# What does a KaiB family protein want from an antibody?

The target is a circadian clock protein of the KaiB family from an Actinomycetota bacterium. KaiB is best known from cyanobacteria, where it works with KaiA and KaiC to keep daily time.

Target sequence: MNVGDEMATYSYRIYVVANRPSSRAALDNLRALCEASVPGDYELEVVDVLHQPDRAEVARIMVTPTVVKLAPLPRRRVIGDLSDRRLAAIALDLFGHEDEATRGGMR

The binder is an antibody Fv, with a heavy chain (H:) and a light chain (L:). Residues are numbered sequentially along each chain.

Starting design: VH: QVQLVQSGAEVKKPGASVKVSCKASGYTIEYSSIHWVRQAPGQGLEWIGKIFPGTGNTHFNQKFEDRATLTVDRSTSTVYMELSSLRSEDTAVYYCAKQGNGAIGYWGQGTTVTVSS VL: DIQMTQSPSSLSASVGDRVTITCRTSGNINNNLAWYQQKPGKAPKLLIYNAAMLADAVPSRFSGSGSGTDYTLTISSLQPEDFATYYCQHLGRRSTTFGGGTKVEIK

The two are predicted to dock like this:
Amino acid sequence: MNVGDEMATYSYRIYVVANRPSSRAALDNLRALCEASVPGDYELEVVDVLHQPDRAEVARIMVTPTVVKLAPLPRRRVIGDLSDRRLAAIALDLFGHEDEATRGGMR
Amino acid sequence: QVQLVQSGAEVKKPGASVKVSCKASGYTIEYSSIHWVRQAPGQGLEWIGKIFPGTGNTHFNQKFEDRATLTVDRSTSTVYMELSSLRSEDTAVYYCAKQGNGAIGYWGQGTTVTVSS
Amino acid sequence: DIQMTQSPSSLSASVGDRVTITCRTSGNINNNLAWYQQKPGKAPKLLIYNAAMLADAVPSRFSGSGSGTDYTLTISSLQPEDFATYYCQHLGRRSTTFGGGTKVEIK
Repeated sequence: MNVGDEMATYSYRIYVVANRPSSRAALDNLRALCEASVPGDYELEVVDVLHQPDRAEVARIMVTPTVVKLAPLPRRRVIGDLSDRRLAAIALDLFGHEDEATRGGMR
Repeated sequence: QVQLVQSGAEVKKPGASVKVSCKASGYTIEYSSIHWVRQAPGQGLEWIGKIFPGTGNTHFNQKFEDRATLTVDRSTSTVYMELSSLRSEDTAVYYCAKQGNGAIGYWGQGTTVTVSS
Repeated sequence: DIQMTQSPSSLSASVGDRVTITCRTSGNINNNLAWYQQKPGKAPKLLIYNAAMLADAVPSRFSGSGSGTDYTLTISSLQPEDFATYYCQHLGRRSTTFGGGTKVEIK
């Protein structure tokens, strides 16, 4: 892991339709993953596709909920409510360090 | 639309404190850091610090760590920057700015703070 | 903290010129770098994020490149509205550093 990667702010965007159960679940799961991995040192943007359809169209969002990692590179995209938190963490680069070495923290 | 609206210009004497407000709208304030950046006349951009309103966590440029305070009032979606023990070299335009898309994409209009005897 | 060295501090150019501004960092920042344009009396405007990604509504004559510790902003054909000061910036999780700026003046 580069020093720059460890110092980078993790930036995520979630595309939702407000008040749908799957959208609320995805947002809750994303927040929980960020708080577990990078508490207070991340950013999250919620885009309601009904209120901001142009933004969803430009990003080619065809299904909600969809989560996009914007920074640091590489970009990631995950569709669904993030209910499998272990798989979601891996797919979104939020759980990429060794579990068995948690007492030491970093790789 | 994301908007950051800052409080008006301030004139202060050396030794005083200044508190600048930054009211955010158009997004959920709890999910993004607000940065404070200043610019003295004819000079470059200088980062003061940031606050993550969701938790209140702050980080500061070491230069300002003992004089700057960042706070948030979530009920009004307003972030505050207070700078104490002012000196003439603190004369600058102070910006609040929202972090987004891996950069600082939305900036307030700036608040001029003038420190003179 | 990451130190940022931006060069040149100023340059003179004519409309139509290709302009190149460089930013060197003290450690590998893995493309977590942004470029800003600032005109007198105005807040900075984001041009480039993630080293090479063009921000919304920014003309295609602006481009970013580089990796590791060396980054470049290029204006392929300078226009009258491009006379401004340009800043690079590393956005870290716990700190943020701006370069010293490059003033682009009409020749």

The site mixes charge with small greasy patches. Target Asp5, Glu6, Glu35, Asp41, Glu43 and Glu45 are acidic, Arg13, Arg31 and Arg75 are basic, and Met7, Ala8, Leu44, Val46 and Leu70 are nonpolar. In the starting model, H:Tyr31 covered Arg31, Leu44 and Val46, H:Asn101 hydrogen-bonded to Arg13, and L:Arg93 formed a salt bridge with Asp41.

Structures and outcomes here are computed, not measured: each effect was called from a structure prediction model's score for the interface. "The parent" always means the best design so far.

## Trial 1: H:Asn57Lys and L:Met53Phe

H:Asn57Lys and L:Met53Phe, within the binding region of the binder, were together predicted to favor binding to the target, so this mutant became the new parent. H:Asn57, in CDR-H2, had only grazed target Pro39 and Gly40. H:Lys57 hydrogen-bonded to the backbone of Pro39, packed against Gly40 and formed a salt bridge with Asp41. In CDR-L2, L:Met53 had made slight contact with Arg75, while L:Phe53 packed against it. The lysine's positive charge probably suits Asp41, but the two mutations were not tested apart.

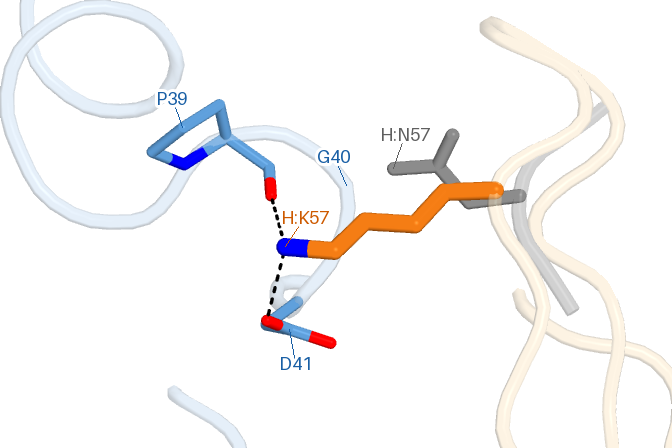
Close-up of H:Asn57Lys with target Pro39, Gly40 and Asp41; the old side chain is gray, the new one orange and the target's residues blue. In every panel, a dashed line is a polar contact in that particular model; the text counts only contacts that most of the models share.

## Trial 2: H:Tyr31Leu and H:Ser32Thr

Here H:Tyr31Leu and H:Ser32Thr, neighbors in CDR-H1, raised predicted binding, and the mutant became the parent. H:Leu31 kept the backbone hydrogen bond with target Leu44 and still packed on Arg31 and Leu44, but it gave up Tyr31's contact with Val46. H:Thr32 rested against Glu43, as the serine had. Nearby, H:Gln99 gained a hydrogen bond to Glu43, while L:Tyr49 lost one to Arg75. These contacts don't clearly explain the gain, though they do show that an aromatic ring was not essential at H:31.

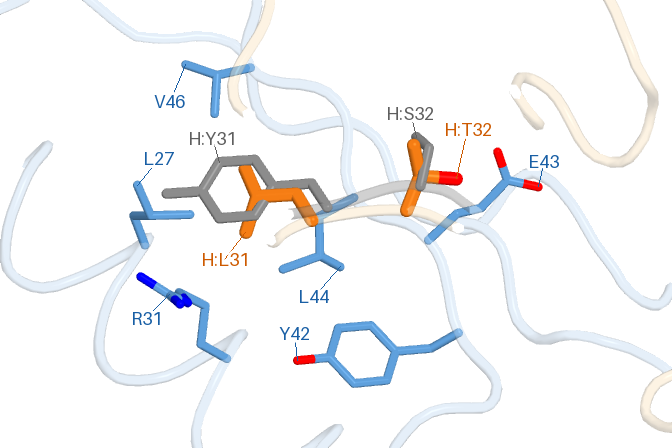
Close-up of H:Tyr31Leu and H:Ser32Thr with target Leu27, Arg31, Tyr42, Glu43, Leu44 and Val46.

## Trial 3: L:Asn28Thr, L:Ile29Phe, L:Gly92Ser and L:Arg93Gly

Predicted binding of the binder after L:Asn28Thr, L:Ile29Phe, L:Gly92Ser and L:Arg93Gly was far worse than that of the parent, which stayed in place. The model gave no trustworthy placement for this mutant, so its new contacts can't be read. In the parent, L:Asn28 and L:Ile29 had no steady contact with the target, and L:Gly92 only brushed Met7 and Thr9. L:Arg93 did more, with a backbone hydrogen bond to Met7 and packing against Asp41. Glycine has no charged side chain to offer Asp41, which may have contributed, but four mutations moved at once.

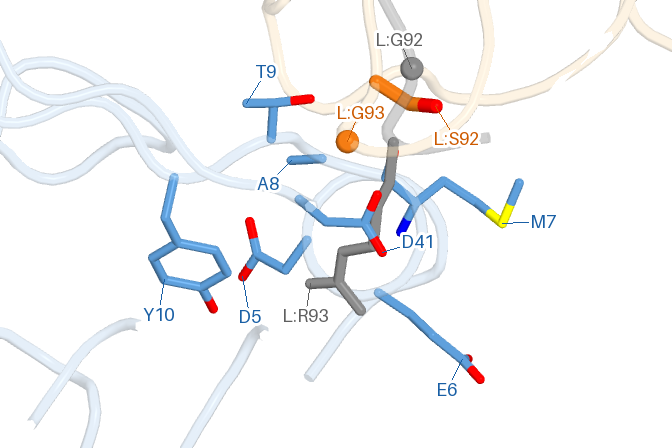
Close-up of L:Arg93Gly and L:Gly92Ser, laid onto the parent's pose, with target Asp5, Glu6, Met7, Ala8, Thr9, Tyr10 and Asp41.

## Trial 4: H:Asn101Gly and H:Ala103Glu

Introducing H:Asn101Gly and H:Ala103Glu into CDR-H3 was predicted to lower binding to the target, and the parent was kept. H:Asn101 had hydrogen-bonded to target Arg13 and, through its backbone, to Glu43. H:Gly101 made only glancing contacts. H:Glu103 formed a new salt bridge with Arg13 but also sat close to Glu45, which carries the same negative charge. That repulsion may have offset the gain. H:Lys57 also lost its hydrogen bond to the backbone of Pro39.

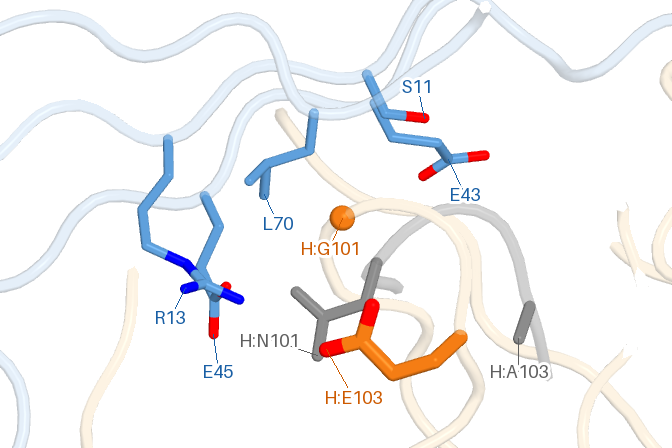
Close-up of H:Asn101Gly and H:Ala103Glu with target Ser11, Arg13, Glu43, Glu45 and Leu70.

## Trial 5: H:Thr55Asn, L:Asn30His, L:Asn32Ala and L:Leu91Phe

H:Thr55Asn, L:Asn30His, L:Asn32Ala and L:Leu91Phe, within the binding region of the binder, were together predicted to favor binding to the target; all four were carried forward in a new parent. In CDR-L1, L:His30 packed on target Met7, where L:Asn30 had only skimmed Pro72 and Leu73. L:Ala32 kept the contact with Ala8 and added Met7. L:Phe91, in CDR-L3, came lightly against Met7, Ala8 and Thr9, and H:Asn55 stayed at the edge of Glu35, Pro39 and Gly40. Swapping a polar asparagine for alanine plausibly suits the nonpolar Met7 and Ala8, though no single mutation can claim the gain.

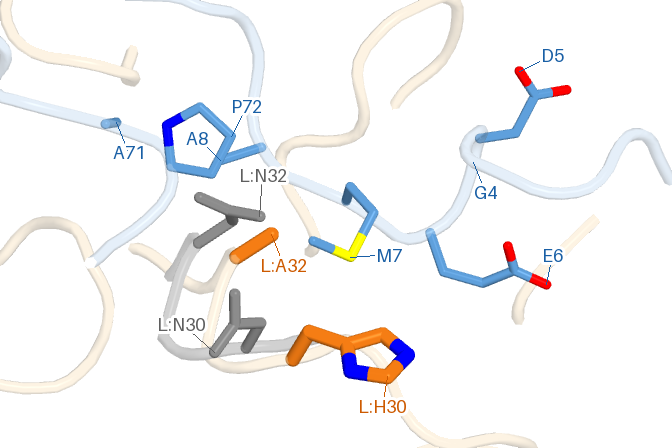
Close-up of L:Asn32Ala and L:Asn30His with target Gly4, Asp5, Glu6, Met7, Ala8, Ala71 and Pro72.

## Trial 6: H:Asn101Gly and H:Ala103Glu, on the current parent

Here H:Asn101Gly and H:Ala103Glu, the pair from trial 4 placed on the newer parent, lowered predicted binding, and the parent stayed. H:Gly101 again lost the hydrogen bonds to target Arg13 and Glu43, and H:Glu103 again formed a salt bridge with Arg13. H:Lys98 gained a salt bridge with Glu45 and H:Ser33 gained hydrogen bonds to Glu43, yet H:Lys57 once more lost its bond to the backbone of Pro39. One likely factor is that H:Glu103 adds negative charge to a stretch already holding Glu43 and Glu45.

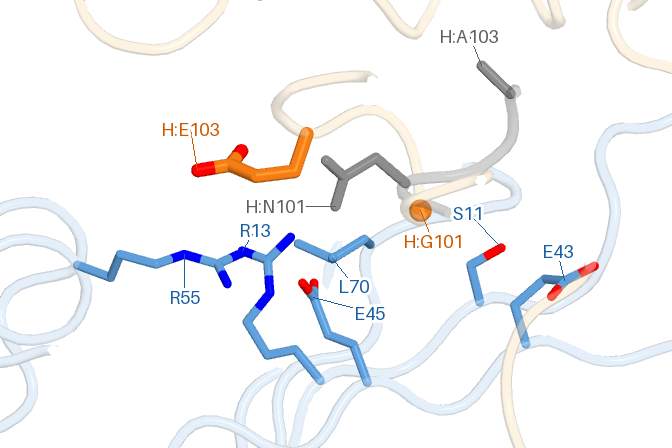
Close-up of H:Asn101Gly and H:Ala103Glu on the newer parent, with target Ser11, Arg13, Glu43, Glu45, Arg55 and Leu70.

## Trial 7: H:Gln99Leu and H:Asn101Gly

Predicted binding of the binder after H:Gln99Leu and H:Asn101Gly was on par with that of the parent, so the parent was kept. H:Leu99 packed on target Glu43 just as H:Gln99 had. H:Gly101 gave up its hydrogen bonds to Arg13 and Glu43, but contacts appeared elsewhere: H:Tyr106 hydrogen-bonded to Glu45, and L:Asp56 formed a salt bridge with Arg13. Those may have compensated. Losing H:Asn101 was therefore not costly in every setting.

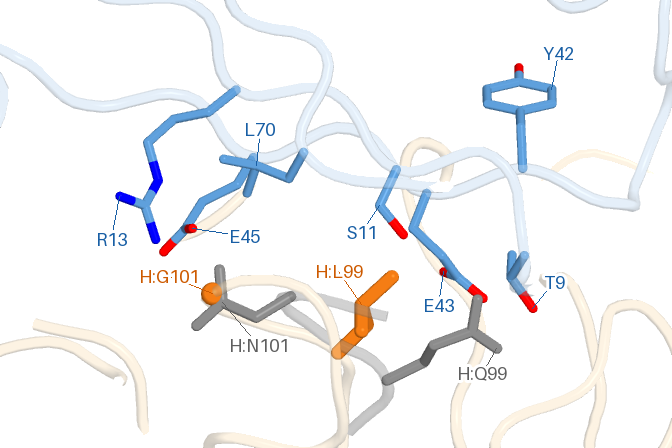
Close-up of H:Asn101Gly and H:Gln99Leu with target Thr9, Ser11, Arg13, Tyr42, Glu43, Glu45 and Leu70.

## Trial 8: H:Ala103Glu and H:Gly105His

Introducing H:Ala103Glu and H:Gly105His was predicted to lower binding to the target by a large margin, and the parent remained. In the parent, H:Ala103 lightly touched target Glu43, and H:Gly105 had no steady contact. The mutant's placement was too uncertain to show what replaced them. An acidic side chain beside Glu43 is a plausible problem, but the part played by H:His105 can't be separated out.

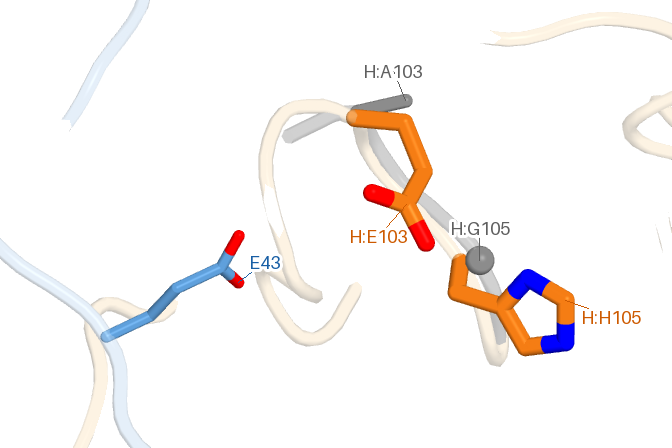
Close-up of H:Ala103Glu and H:Gly105His, laid onto the parent's pose, with target Glu43.

## Trial 9: H:Asn101Tyr and H:Gly102His

H:Asn101Tyr and H:Gly102His, within the binding region of the binder, were predicted to disfavor binding to the target strongly, and the parent was retained. H:Asn101 had bonded to target Arg13 and, through its backbone, to Glu43; H:Gly102 also used its backbone to reach Glu43. Both replacements are much bulkier, and this tight part of CDR-H3 may not have had room for them. With no reliable pose, that remains a guess.

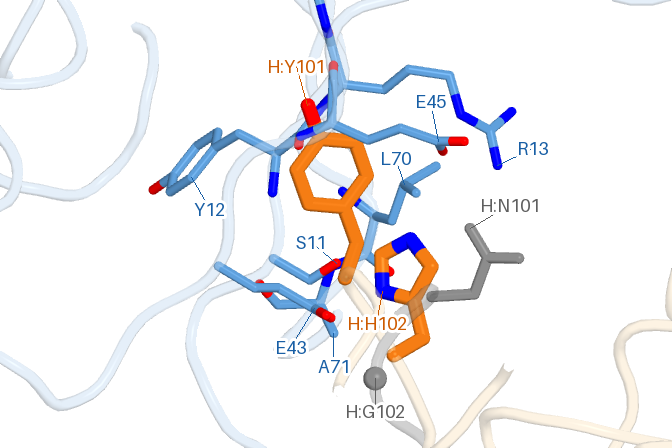
Close-up of H:Asn101Tyr and H:Gly102His, laid onto the parent's pose, with target Ser11, Tyr12, Arg13, Ile14, Glu43, Glu45, Leu70 and Ala71.

## Trial 10: L:Tyr49Thr and L:Gly92Thr

Here L:Tyr49Thr and L:Gly92Thr kept predicted binding steady, and the parent was not replaced. L:Tyr49, a framework residue, had hydrogen-bonded to target Arg75; L:Thr49 made no steady contact. L:Thr92 went the other way, packing on Met7 and forming a backbone hydrogen bond to Thr9, where glycine had only grazed the strand. Meanwhile L:His30 lost its packing on Met7 and L:Ala32 its packing on Ala8. Gains and losses seem to have roughly cancelled.

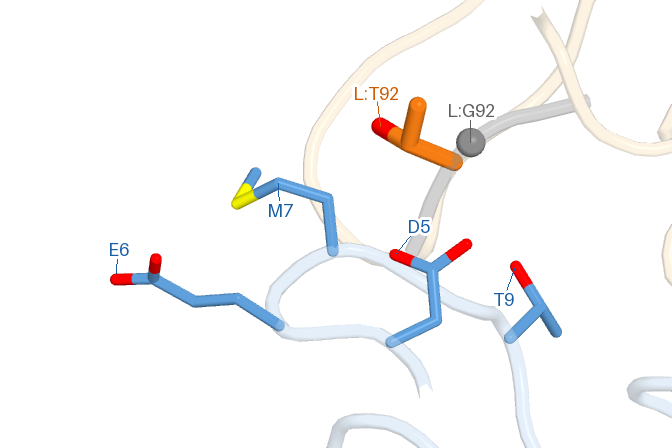
Close-up of L:Gly92Thr with target Asp5, Glu6, Met7 and Thr9.

## Trial 11: H:Phe52Leu, H:Asn101His, L:His30Val and L:Gly92His

Predicted binding of the binder after H:Phe52Leu, H:Asn101His, L:His30Val and L:Gly92His was far worse than that of the parent, which was kept. Three working contacts were disturbed: H:Phe52 against target Gly40 and Tyr42, H:Asn101 with Arg13 and Glu43, and L:His30 on Met7. Leucine lacks the aromatic ring that H:Phe52 set against Tyr42, a possible loss. The model reached no dependable pose, so the blame can't be divided.

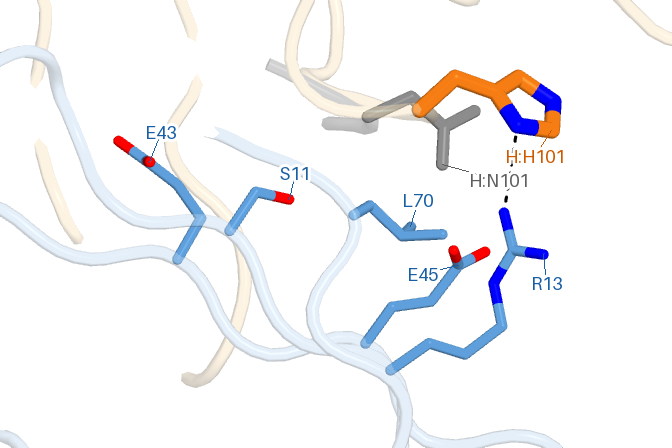
Close-up of H:Asn101His with target Ser11, Arg13, Glu43, Glu45 and Leu70.

## Trial 12: H:Glu30Gln, H:Thr32Val, H:Gln99Asn and L:Gly92Leu

Introducing H:Glu30Gln, H:Thr32Val, H:Gln99Asn and L:Gly92Leu was predicted to lower binding to the target severely, and the parent held. H:Glu30 had sat at the edge of target Arg31, and glutamine removes the negative charge that could attract it. H:Thr32 and H:Gln99 had both packed on Glu43, while L:Gly92 had skirted Asp5, Glu6, Met7 and Thr9. The resulting pose was unreliable, so the contacts don't reveal which change mattered.

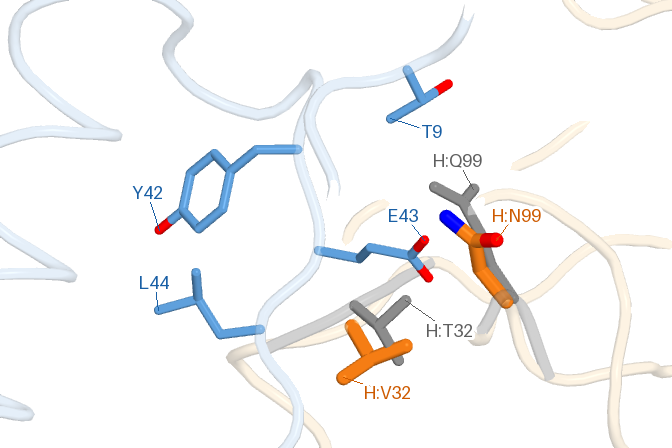
Close-up of H:Gln99Asn and H:Thr32Val, laid onto the parent's pose, with target Thr9, Tyr42, Glu43 and Leu44.

## Trial 13: H:Leu31Ser, H:Gln99Tyr, L:His30Tyr and L:Tyr49Trp

H:Leu31Ser, H:Gln99Tyr, L:His30Tyr and L:Tyr49Trp, within the binding region of the binder, were predicted to disfavor binding to the target heavily, leaving the parent unchanged. H:Leu31 had packed on target Arg31 and Leu44; serine is smaller and polar, so it probably covers Leu44 less well. H:Gln99 had packed on Glu43, L:His30 on Met7, and L:Tyr49 had hydrogen-bonded to Arg75. Again the model was unsure of the pose, and the four effects can't be untangled.

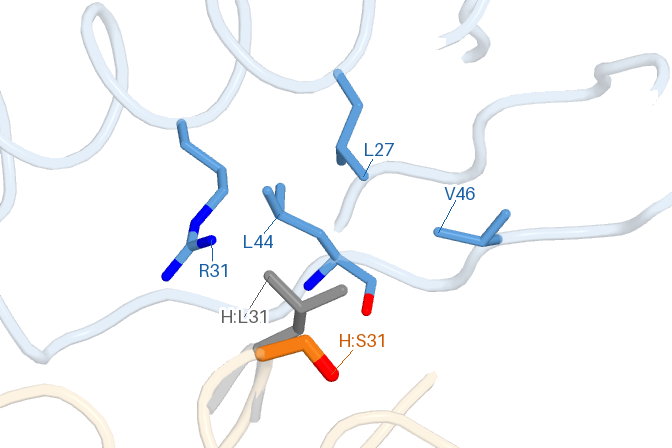
Close-up of H:Leu31Ser, laid onto the parent's pose, with target Leu27, Arg31, Leu44 and Val46.

## Trial 14: H:Thr28Asp and H:Ile104Ser

Here H:Thr28Asp and H:Ile104Ser raised predicted binding, and the mutant became the parent. Neither position, in CDR-H1 or CDR-H3, had steady contact with the target before or after. The changes appeared around them: H:Glu30 formed a salt bridge with target Arg31, and H:Asn55 hydrogen-bonded to Glu35. On the light chain, L:Tyr49 lost its hydrogen bond to Arg75 and L:Asn50 its bond to the backbone of Leu70. Any benefit was presumably indirect, and the contacts don't show how it arose.

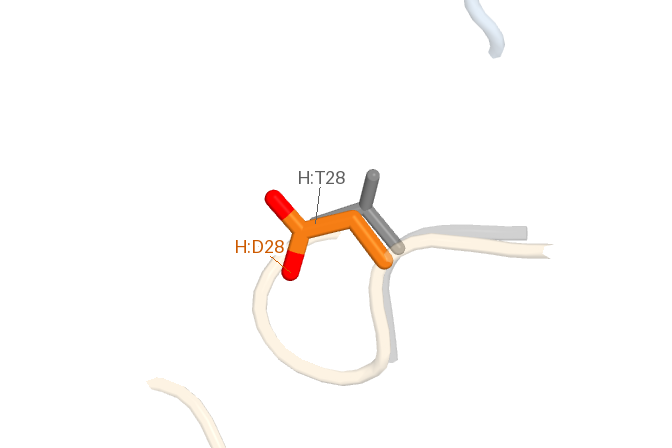
Close-up of H:Thr28Asp, with no target residue close enough to be drawn.

## Trial 15: H:Gly100Asn and L:Phe53Asp

Predicted binding of the binder after H:Gly100Asn and L:Phe53Asp was on par with that of the parent, which was kept. H:Gly100 had made a backbone hydrogen bond to target Glu43; H:Asn100 only touched Glu43 and Glu45. L:Asp53 exchanged phenylalanine's packing on Arg75 for a salt bridge, a sensible match of opposite charges. L:Arg93 also gained a backbone hydrogen bond with Asp5.

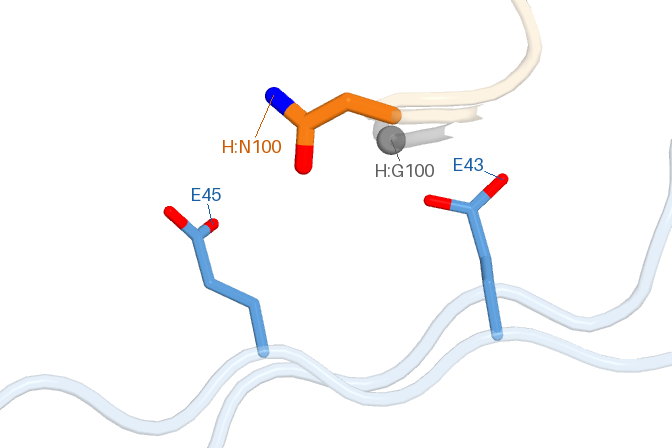
Close-up of H:Gly100Asn with target Glu43 and Glu45.

## The overall best

The best design was the trial 14 mutant, with predicted binding far better than that of the starting design.

Final design: VH: QVQLVQSGAEVKKPGASVKVSCKASGYDIELTSIHWVRQAPGQGLEWIGKIFPGNGKTHFNQKFEDRATLTVDRSTSTVYMELSSLRSEDTAVYYCAKQGNGASGYWGQGTTVTVSS VL: DIQMTQSPSSLSASVGDRVTITCRTSGNIHNALAWYQQKPGKAPKLLIYNAAFLADAVPSRFSGSGSGTDYTLTISSLQPEDFATYYCQHFGRRSTTFGGGTKVEIK

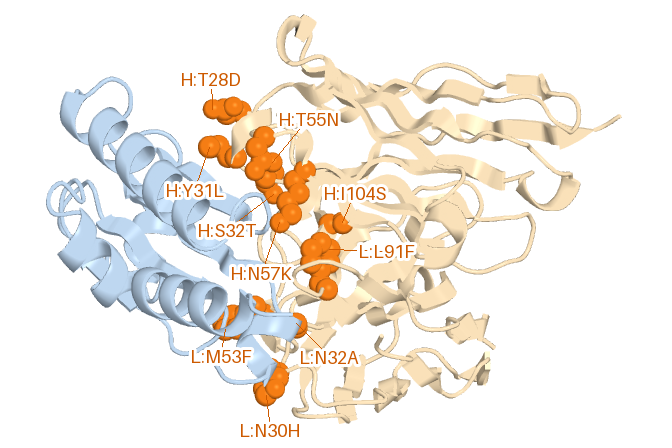
The whole final complex, with the target pale blue, the binder pale orange and the side chains that differ from the start shown as orange spheres.

## What this target wants from a binder

In CDR-H2, the predictions favor a positive charge at H:57, where lysine reaches Asp41 and the backbone of Pro39. H:Phe52 covers Gly40 and Tyr42; its only replacement, leucine, came in a failed group, so keeping the aromatic is the cautious choice.

In CDR-H1, they favor leucine at H:31, against Arg31 and Leu44, with threonine at H:32 beside Glu43. An acid at H:30 can pair with Arg31.

In CDR-H3, small residues at H:100 and H:102 let the backbone reach Glu43, though asparagine was tolerated at H:100. H:Asn101 serves both Arg13 and Glu43. Glycine there did no net harm in one pairing, while tyrosine and histidine appeared only in mutants that fared far worse. Glutamate at H:103 is the clearest thing to avoid: all three mutants carrying it were predicted to be worse, despite the salt bridge with Arg13 seen in two of them, although it never appeared alone.

On the light chain, Met7 and Ala8 favor histidine at L:30 and a small nonpolar residue at L:32. Arg75 accepts either an aromatic or an acid at L:53. Arginines at L:93 and L:94 suit the acidic Glu6 and Asp41, and losing the first coincided with a large predicted drop. L:92 tolerated threonine, but serine, histidine and leucine appeared only in failed groups.

In short, the predictions favor positive charge toward Asp41 and Glu6, modest nonpolar side chains over Leu44, Met7 and Ala8, and a compact CDR-H3 that adds no acid near Glu43 and Glu45.